# A nanobody interface with a DUF2007 domain-containing protein

The target is a DUF2007 domain-containing protein from Flavobacteriales.

Target sequence: MAELVTIAEFDNVNQAHVLKARLQSEGIRVYLLNENLNSILPGAFSMVKVQVDLNDSFRAMDVLYEE

Starting nanobody, numbered sequentially rather than by an antibody scheme: ELQLVESGGGLVQAGGSLTVSCAASGFTLETATSGWSRQAPGKERELVAMISVEGLILYADTVEGRFTISRDNAKNTLYLQMNSLKPEDTAMYYCVARPFRRRLRRGEDKDYWGQGTQVTVSG

Folding the sequences together gives this model.
């Protein structure tokens, strides 16, 4: 059973998809939360969360900081 | 050579607190993702806390709010402060670290593990 953790947050959904694609290319399953929120206030209430299984977090950190 | 040495384990009553330490040598924890994993008898190892090179901290749901991971870069030492301990926290606690390596990623990246320190929580 996967335990999901947030490794990054973006106020721009495109940035979240870029990170998702990088993680997926390394074989890491990725979940995006709040991707489709309709927000009355820009950014602050519609932050997109990038989540991975906690057990993938060590590998995910390599991807996140590699660029 | 890369080495991780845990200390601080012991017997503690339920509801109590304990801090375990991990001294690293042969590499700098500041440039590694590091964390704590535990293994109870008859169970698989599970990661309970992680701190990344940039200071991102992640916890397993079962310990969040009770455990605090921290890193002292000057001492090259990783800590896990455990509060509100429960009998189900009883396990061997392992320090684990993954030094950042740009060019050795094809399944050859290596996590380094200590020998573990036993934490026993009596109810």
């Amino acid at each position: 059973m996967a335990e999901l953790v947030t490794i990054a947050e973006f106020d721009n959904v495109n940035q979240a998809h870029v990170l998702k694609a990088r993680l997926q290319s390394e074989g890491i399953r990725v979940y995006l939360l709040n991707e489709n929120l309709n927000s009355i206030l820009p950014g602050a209430f519609s932050m997109v969360k990038v989540q991975v299984d906690l057990n993938d977090s060590f590998r995910a950190m390599d991807v996140l900081y590699e660029e | 050579e890369l080495q991780l040495v845990e200390s601080g384990g012991g017997l503690v009553q339920a509801g109590g607190s304990l801090t375990v330490s991990c001294a690293a040598s042969g590499f700098t924890l500041e440039t590694a993702t590091s964390g704590w994993s535990r293994q109870a008898p008859g169970k698989e190892r599970e990661l309970v806390a992680m701190i990344s090179v940039e200071g991102l901290i992640l916890y397993a749901d079962t310990v969040e709010g009770r455990f605090t991971i921290s890193r002292d870069n000057a001492k090259n030492t990783l800590y896990l402060q455990m509060n509100s301990l429960k009998p189900e926290d009883t396990a061997m606690y392992y320090c684990v670290a993954r030094p950042f390596r740009r060019r050795l990623r094809r399944g050859e990246d290596k996590d380094y593990w200590g020998q573990g320190t036993q934490v026993t929580v009596s109810g």

All structures and effects described here come from computational prediction, not measurement.

## Small side chains near the target's Phe58 and Tyr65

The first variant carries Gly35→Asn in the binder's CDR1, where the glycine only grazes the target's Phe58. Predicted affinity is much lower than for the starting design. The variant cannot be placed reliably on the target, so its contacts are unknown. Glycine has no side chain, and there may be no room for an amide so close to the aromatic ring.

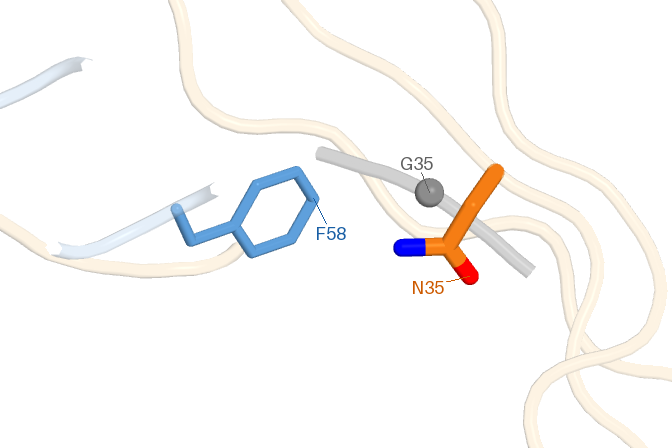
Binder substitution Gly35→Asn beside target Phe58, with the old side chain in gray, the new one in orange and target residues in blue. The close-ups each come from a single predicted structure, whose polar contacts are dashed; only those that persist from model to model count as bonds in the text.

In CDR2, Ser52→Thr alters a residue that lies against the target's Met61 and Tyr65 and hydrogen-bonds to that tyrosine. The substitution is computed to be strongly unfavorable, and no dependable binding geometry emerges. Threonine keeps the hydroxyl but adds a methyl group, which suggests that the site is too tight for a branched side chain.

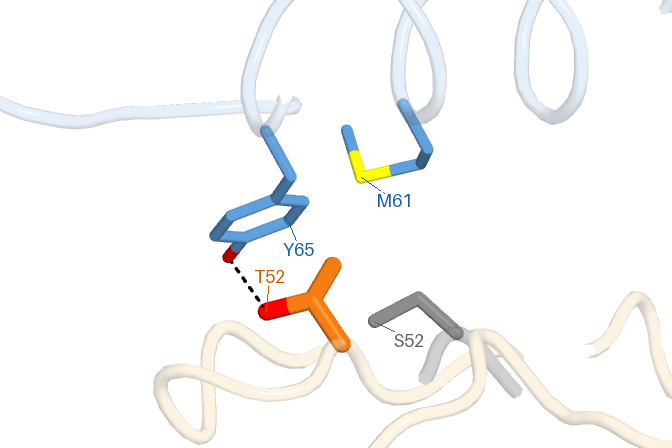
Binder substitution Ser52→Thr with target Met61 and Tyr65.

Ser34→Asp replaces a CDR1 serine that has only marginal contact with the target's Phe58. This variant is predicted to bind far more weakly, in an uncertain orientation. So slight an original contact explains little, although a carboxylate could be costly if it is partly buried or disturbs the loop.

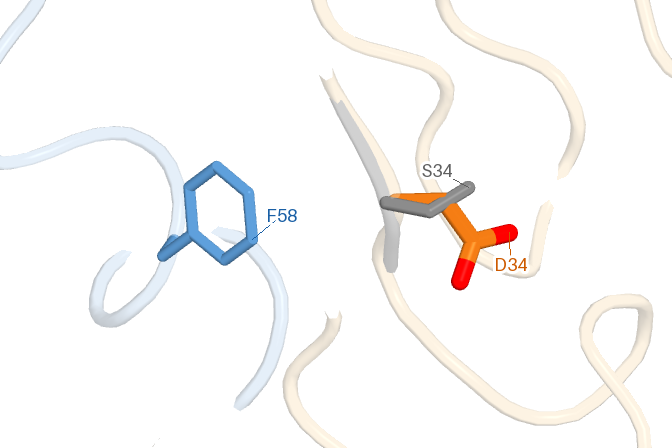
The binder's Ser34→Asp variant laid onto the earlier design's pose, with target Phe58.

The next variant combines Ser52→Ile + Phe100→Leu. The serine meets the target's Met61 and Tyr65, while Phe100 in CDR3 rests against the target's Tyr65 and Glu66. Together the substitutions are expected to hurt badly, and the complex is poorly defined. Isoleucine adds bulk and removes a hydroxyl, and leucine removes an aromatic ring. Either could matter, but this variant cannot separate them.

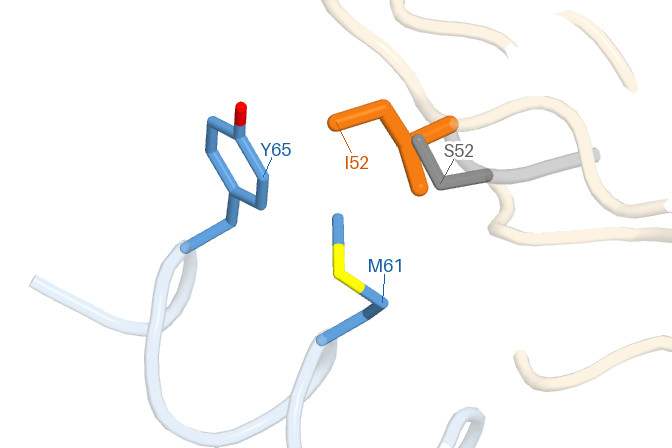
Binder substitution Ser52→Ile with target Met61 and Tyr65.

## The binder's loops across the target's strand and helices

Arg105→Trp + Asp111→Ala changes two charged CDR3 residues. Arg105 has no persistent contact with the target, and Asp111 only brushes the target's Phe58. The pair is predicted to be highly deleterious, leaving no trustworthy arrangement to inspect. Direct contacts do not account for the loss; an effect on the shape of CDR3 is one possibility.

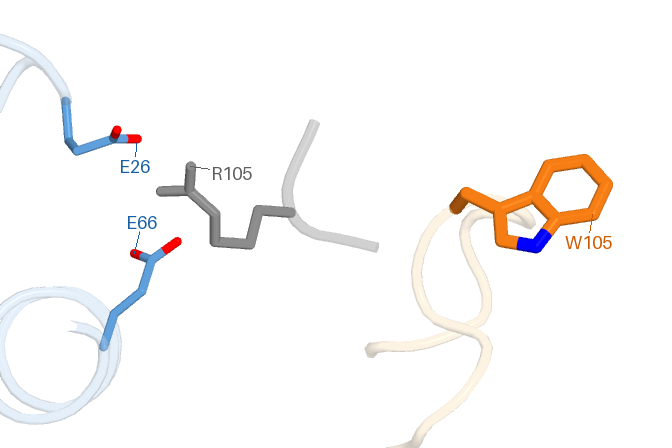
Binder substitution Arg105→Trp, with the variant laid onto the earlier design's pose and target Glu26 and Glu66 drawn.

Leu56→Thr + Tyr59→Phe falls within CDR2. Leu56 makes nonpolar contact with the target's Ile7, on a strand, and Met61, on a helix, while Tyr59 skims the target's Glu3, Val5 and Leu54. Predicted affinity is far lower, and the new contacts cannot be assigned. Threonine may be too short and polar to span strand and helix, though loss of the tyrosine hydroxyl could also contribute.

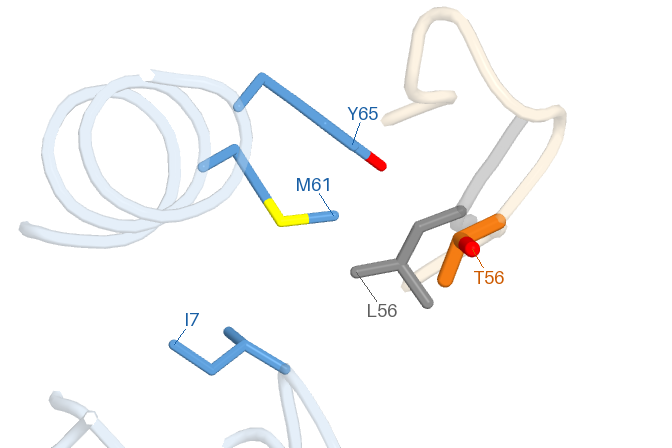
Binder substitution Leu56→Thr with target Ile7, Met61 and Tyr65.

Thr33→Trp + Ser52→Phe puts aromatic rings into CDR1 and CDR2. Thr33 sits against the target's Phe58 and Met61, and Ser52 supplies the hydrogen bond to the target's Tyr65. The combination is computed to be very unfavorable and yields no clear binding mode. Both original side chains are small and touch the same target methionine, so crowding by either ring is a plausible cause.

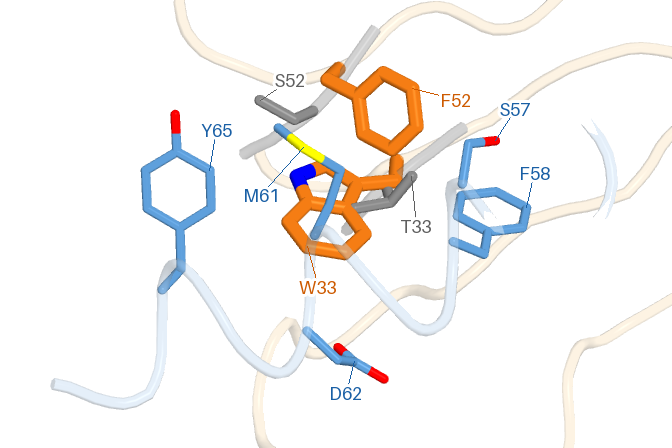
Binder substitutions Thr33→Trp + Ser52→Phe with target Ser57, Phe58, Met61, Asp62 and Tyr65.

Arg98→Asn + Asp109→Pro returns to CDR3. Arg98 lies along the target's Phe58 and Asp62 and forms a salt bridge with the aspartate, whereas Asp109 makes no lasting target contact. The variant is predicted to bind more weakly, and its placement is unreliable. Asparagine has neither the charge nor the reach of arginine, and proline restricts the backbone, so the loss could come from either substitution.

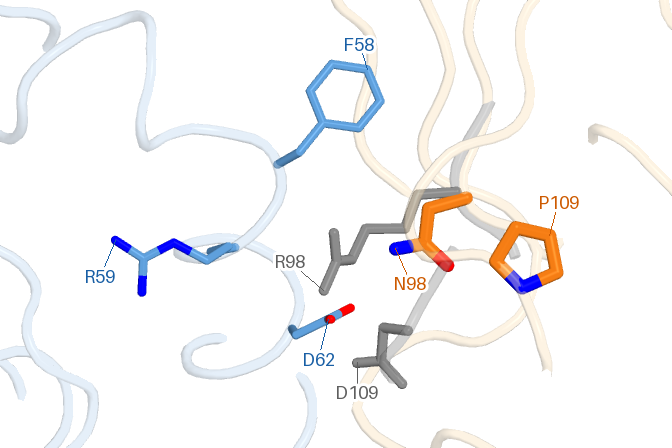
The binder's Arg98→Asn + Asp109→Pro variant laid onto the earlier design's pose, with target Phe58, Arg59 and Asp62.

In the same loop, Arg102→Phe replaces a residue that hydrogen-bonds to the backbone of the target's Glu66. The substitution is expected to hurt greatly, so the starting sequence remains the best design so far. The modelled complex is too uncertain to interpret. A phenyl ring cannot donate a conventional hydrogen bond, however, and the lost positive charge probably suits the target's acidic C-terminal end.

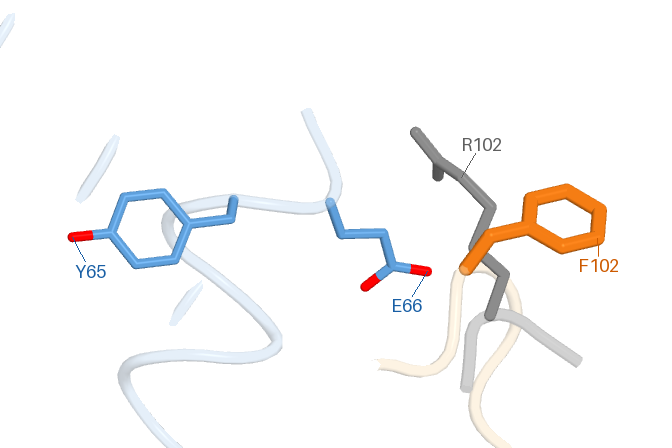
The binder's Arg102→Phe variant laid onto the earlier design's pose, with target Tyr65 and Glu66.

## Around the target's Tyr65 and C-terminal end

Glu54→Arg reverses the charge of a CDR2 residue that leans on the target's Tyr65. Predicted affinity is higher, and this variant becomes the best design so far. Arg54 touches the same tyrosine and gains no new partner, so the contacts alone do not explain the result. A cation may interact better with the aromatic ring, or with a region made negative by the target's Asp62, Glu66 and Glu67.

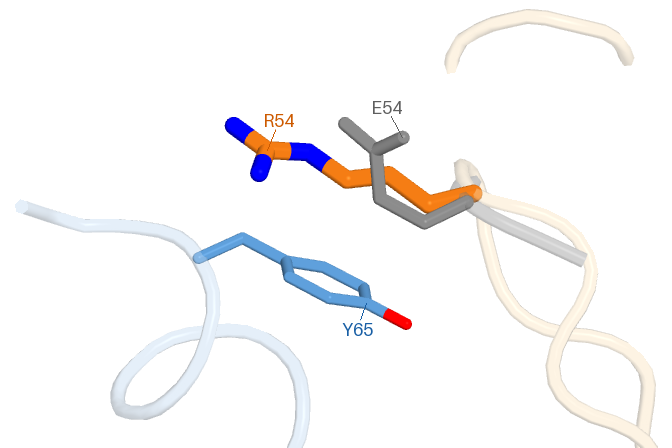
Binder substitution Glu54→Arg with target Tyr65.

With Arg54 carried forward, Phe100→Arg changes a CDR3 residue that also contacts the target's Tyr65. This substitution is predicted to be strongly deleterious, gives no well-defined complex and is not kept. The position probably depends on the fit of a nonpolar ring. Two binder residues can touch the same target side chain and still need different chemistry.

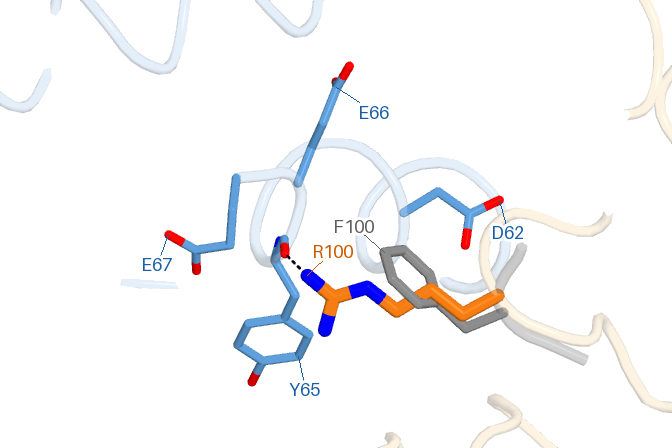
Binder substitution Phe100→Arg with target Asp62, Tyr65, Glu66 and Glu67.

Glu30→Ser + Leu104→Arg alters one residue in CDR1 and one in CDR3, neither in steady contact with the target. The pair is computed to be favorable, and both substitutions join Arg54 in the best design so far.

Ser30 still has no regular partner, but Arg104 forms salt bridges with the target's Glu26 and Glu66 and lies against its Asp62. A long, positive side chain reaching these acidic residues is the likeliest source of the gain. Removing the negative charge of the binder's Glu30 could help at longer range too, and neither substitution is tested alone.

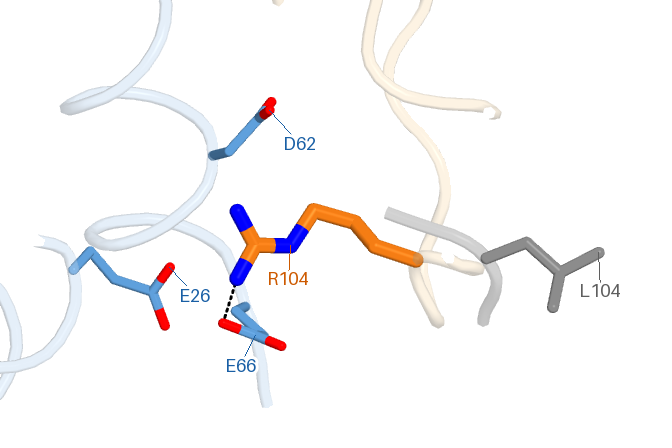
Binder substitution Leu104→Arg with target Glu26, Asp62 and Glu66.

## The target's helix face from Phe58 to Tyr65

Thr33→His changes a CDR1 residue that, in the best design so far, rests only on the target's Phe58. The variant is predicted to bind more tightly, and His33 is carried forward. The histidine contacts the target's Phe58, Met61 and Tyr65 and hydrogen-bonds to its Asp62. Residues three or four apart share a helix face, and this face mixes large hydrophobic groups with a carboxylate. Imidazole seems to suit it by offering a flat ring with polar nitrogens.

Contacts also shift elsewhere and may share in the effect. The binder's Leu47 gains a backbone hydrogen bond to target Asn55, binder Leu58 reaches target Leu54, and binder Ala60 meets target Glu3. Packing is lost between binder Met50 and target Met61, binder Leu56 and target Ile7, and binder Asp61 and target Glu3.

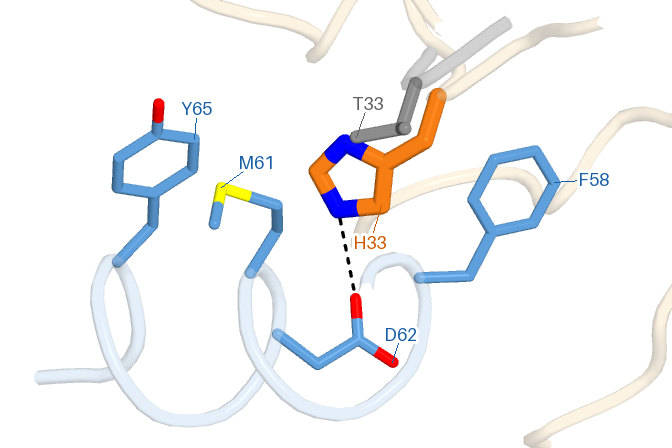
Binder substitution Thr33→His with target Phe58, Met61, Asp62 and Tyr65.

His33→Ile exchanges that histidine, with its contacts along the helix, for a branched aliphatic residue. Predicted affinity is much lower, and the binder's position on the target becomes uncertain. Isoleucine resembles the original threonine in its branching but has no polar group, which suggests that hydrophobic bulk alone is a poor match beside the target's Asp62.

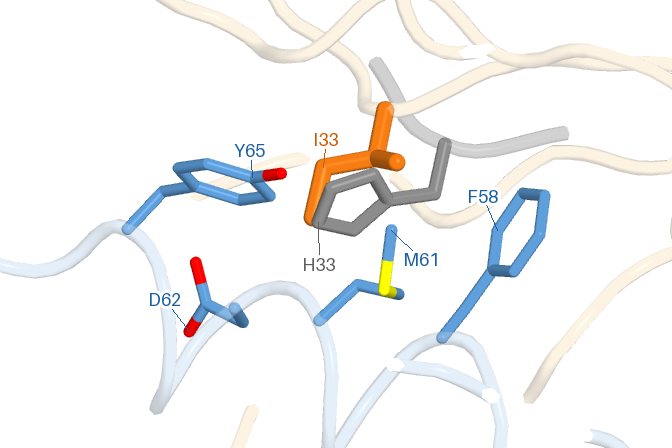
Binder substitution His33→Ile with target Phe58, Met61, Asp62 and Tyr65.

His33→Phe starts from the same histidine, hydrogen-bonded to the target's Asp62, and substitutes a different ring. It is computed to be strongly unfavorable, with no reliable geometry, so His33 stays. Phenylalanine is somewhat larger and lacks the ring nitrogens. Taken together, the variants at this position point to a need for modest size and hydrogen-bonding ability.

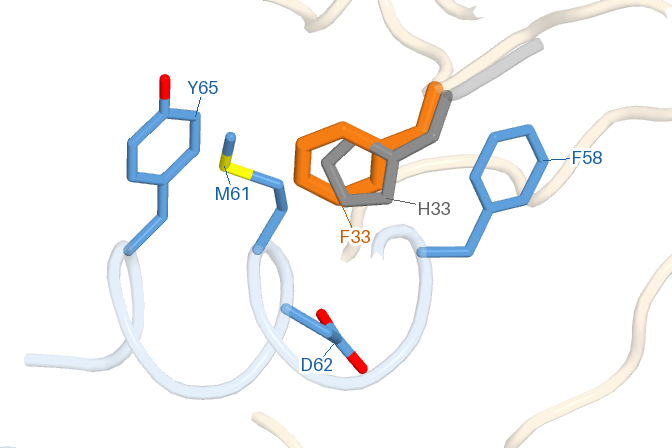
Binder substitution His33→Phe with target Phe58, Met61, Asp62 and Tyr65.

Phe100→Leu, earlier paired with Ser52→Ile, is now made alone. In the best design so far, Phe100 lies against the target's Asp62 and Tyr65. The variant is predicted to bind far more weakly, and the phenylalanine is retained.

Leu100 makes only glancing contact with the target's Asp62 and no longer reaches its Tyr65. The binder's His33 also loses its packing against target Phe58 and its hydrogen bond to target Asp62, and binder Met50 leaves target Ser57, although binder Asp61 regains packing with target Glu3. Since both leucine and arginine are predicted to be deleterious here, the phenyl ring probably helps seat the neighboring loops on the helix.

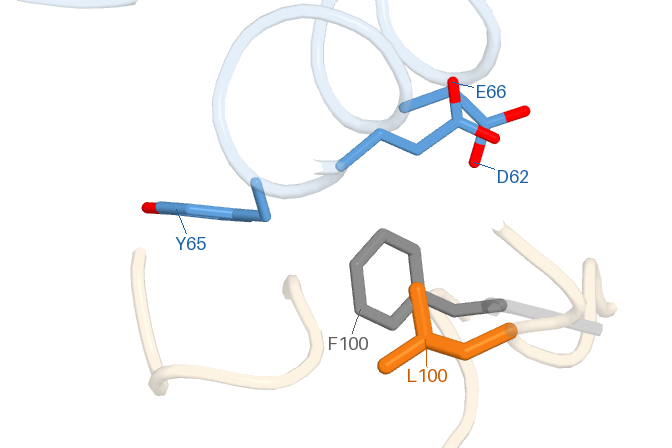
Binder substitution Phe100→Leu with target Asp62, Tyr65 and Glu66.

## The interface as a whole

The best design overall carries Glu30→Ser + Thr33→His + Glu54→Arg + Leu104→Arg. Its predicted affinity is much higher than that of the starting design, and its interface is modelled with moderate confidence.

Final nanobody sequence: ELQLVESGGGLVQAGGSLTVSCAASGFTLSTAHSGWSRQAPGKERELVAMISVRGLILYADTVEGRFTISRDNAKNTLYLQMNSLKPEDTAMYYCVARPFRRRRRRGEDKDYWGQGTQVTVSG

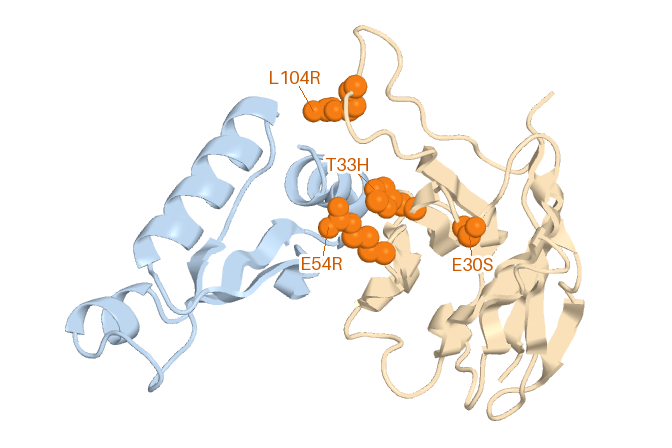
The whole final complex, with the target in pale blue, the binder in pale orange and side chains that differ from the start as orange spheres.

The predictions favor a binder that closely fits the helix face formed by the target's Phe58, Met61, Asp62 and Tyr65. On the binder, this means a compact polar ring at His33, a small hydrogen-bonding side chain at Ser52 and an aromatic ring at Phe100. The binder's Leu47, Met50, Val53, Leu56, Leu58 and Val96 provide the surrounding nonpolar contact in the model, though none is tested individually.

Around that face, the predictions favor long, positive side chains. Binder Arg98 pairs with target Asp62, binder Arg104 with target Glu26 and Glu66, and binder Arg54 lies against target Tyr65. Binder Arg102 meets target Glu67 through packing and a hydrogen bond between their backbones. The evidence for Arg98 and Arg104 comes from paired substitutions and is less direct.

The predictions argue against enlarging the binder's Gly35 or Ser52, placing aspartate at position 34, using a purely hydrophobic side chain at 33 or 102, and giving up the ring at 100. Positive charge is expected to help where it complements the target's acidic residues, provided it does not displace close packing against the helix.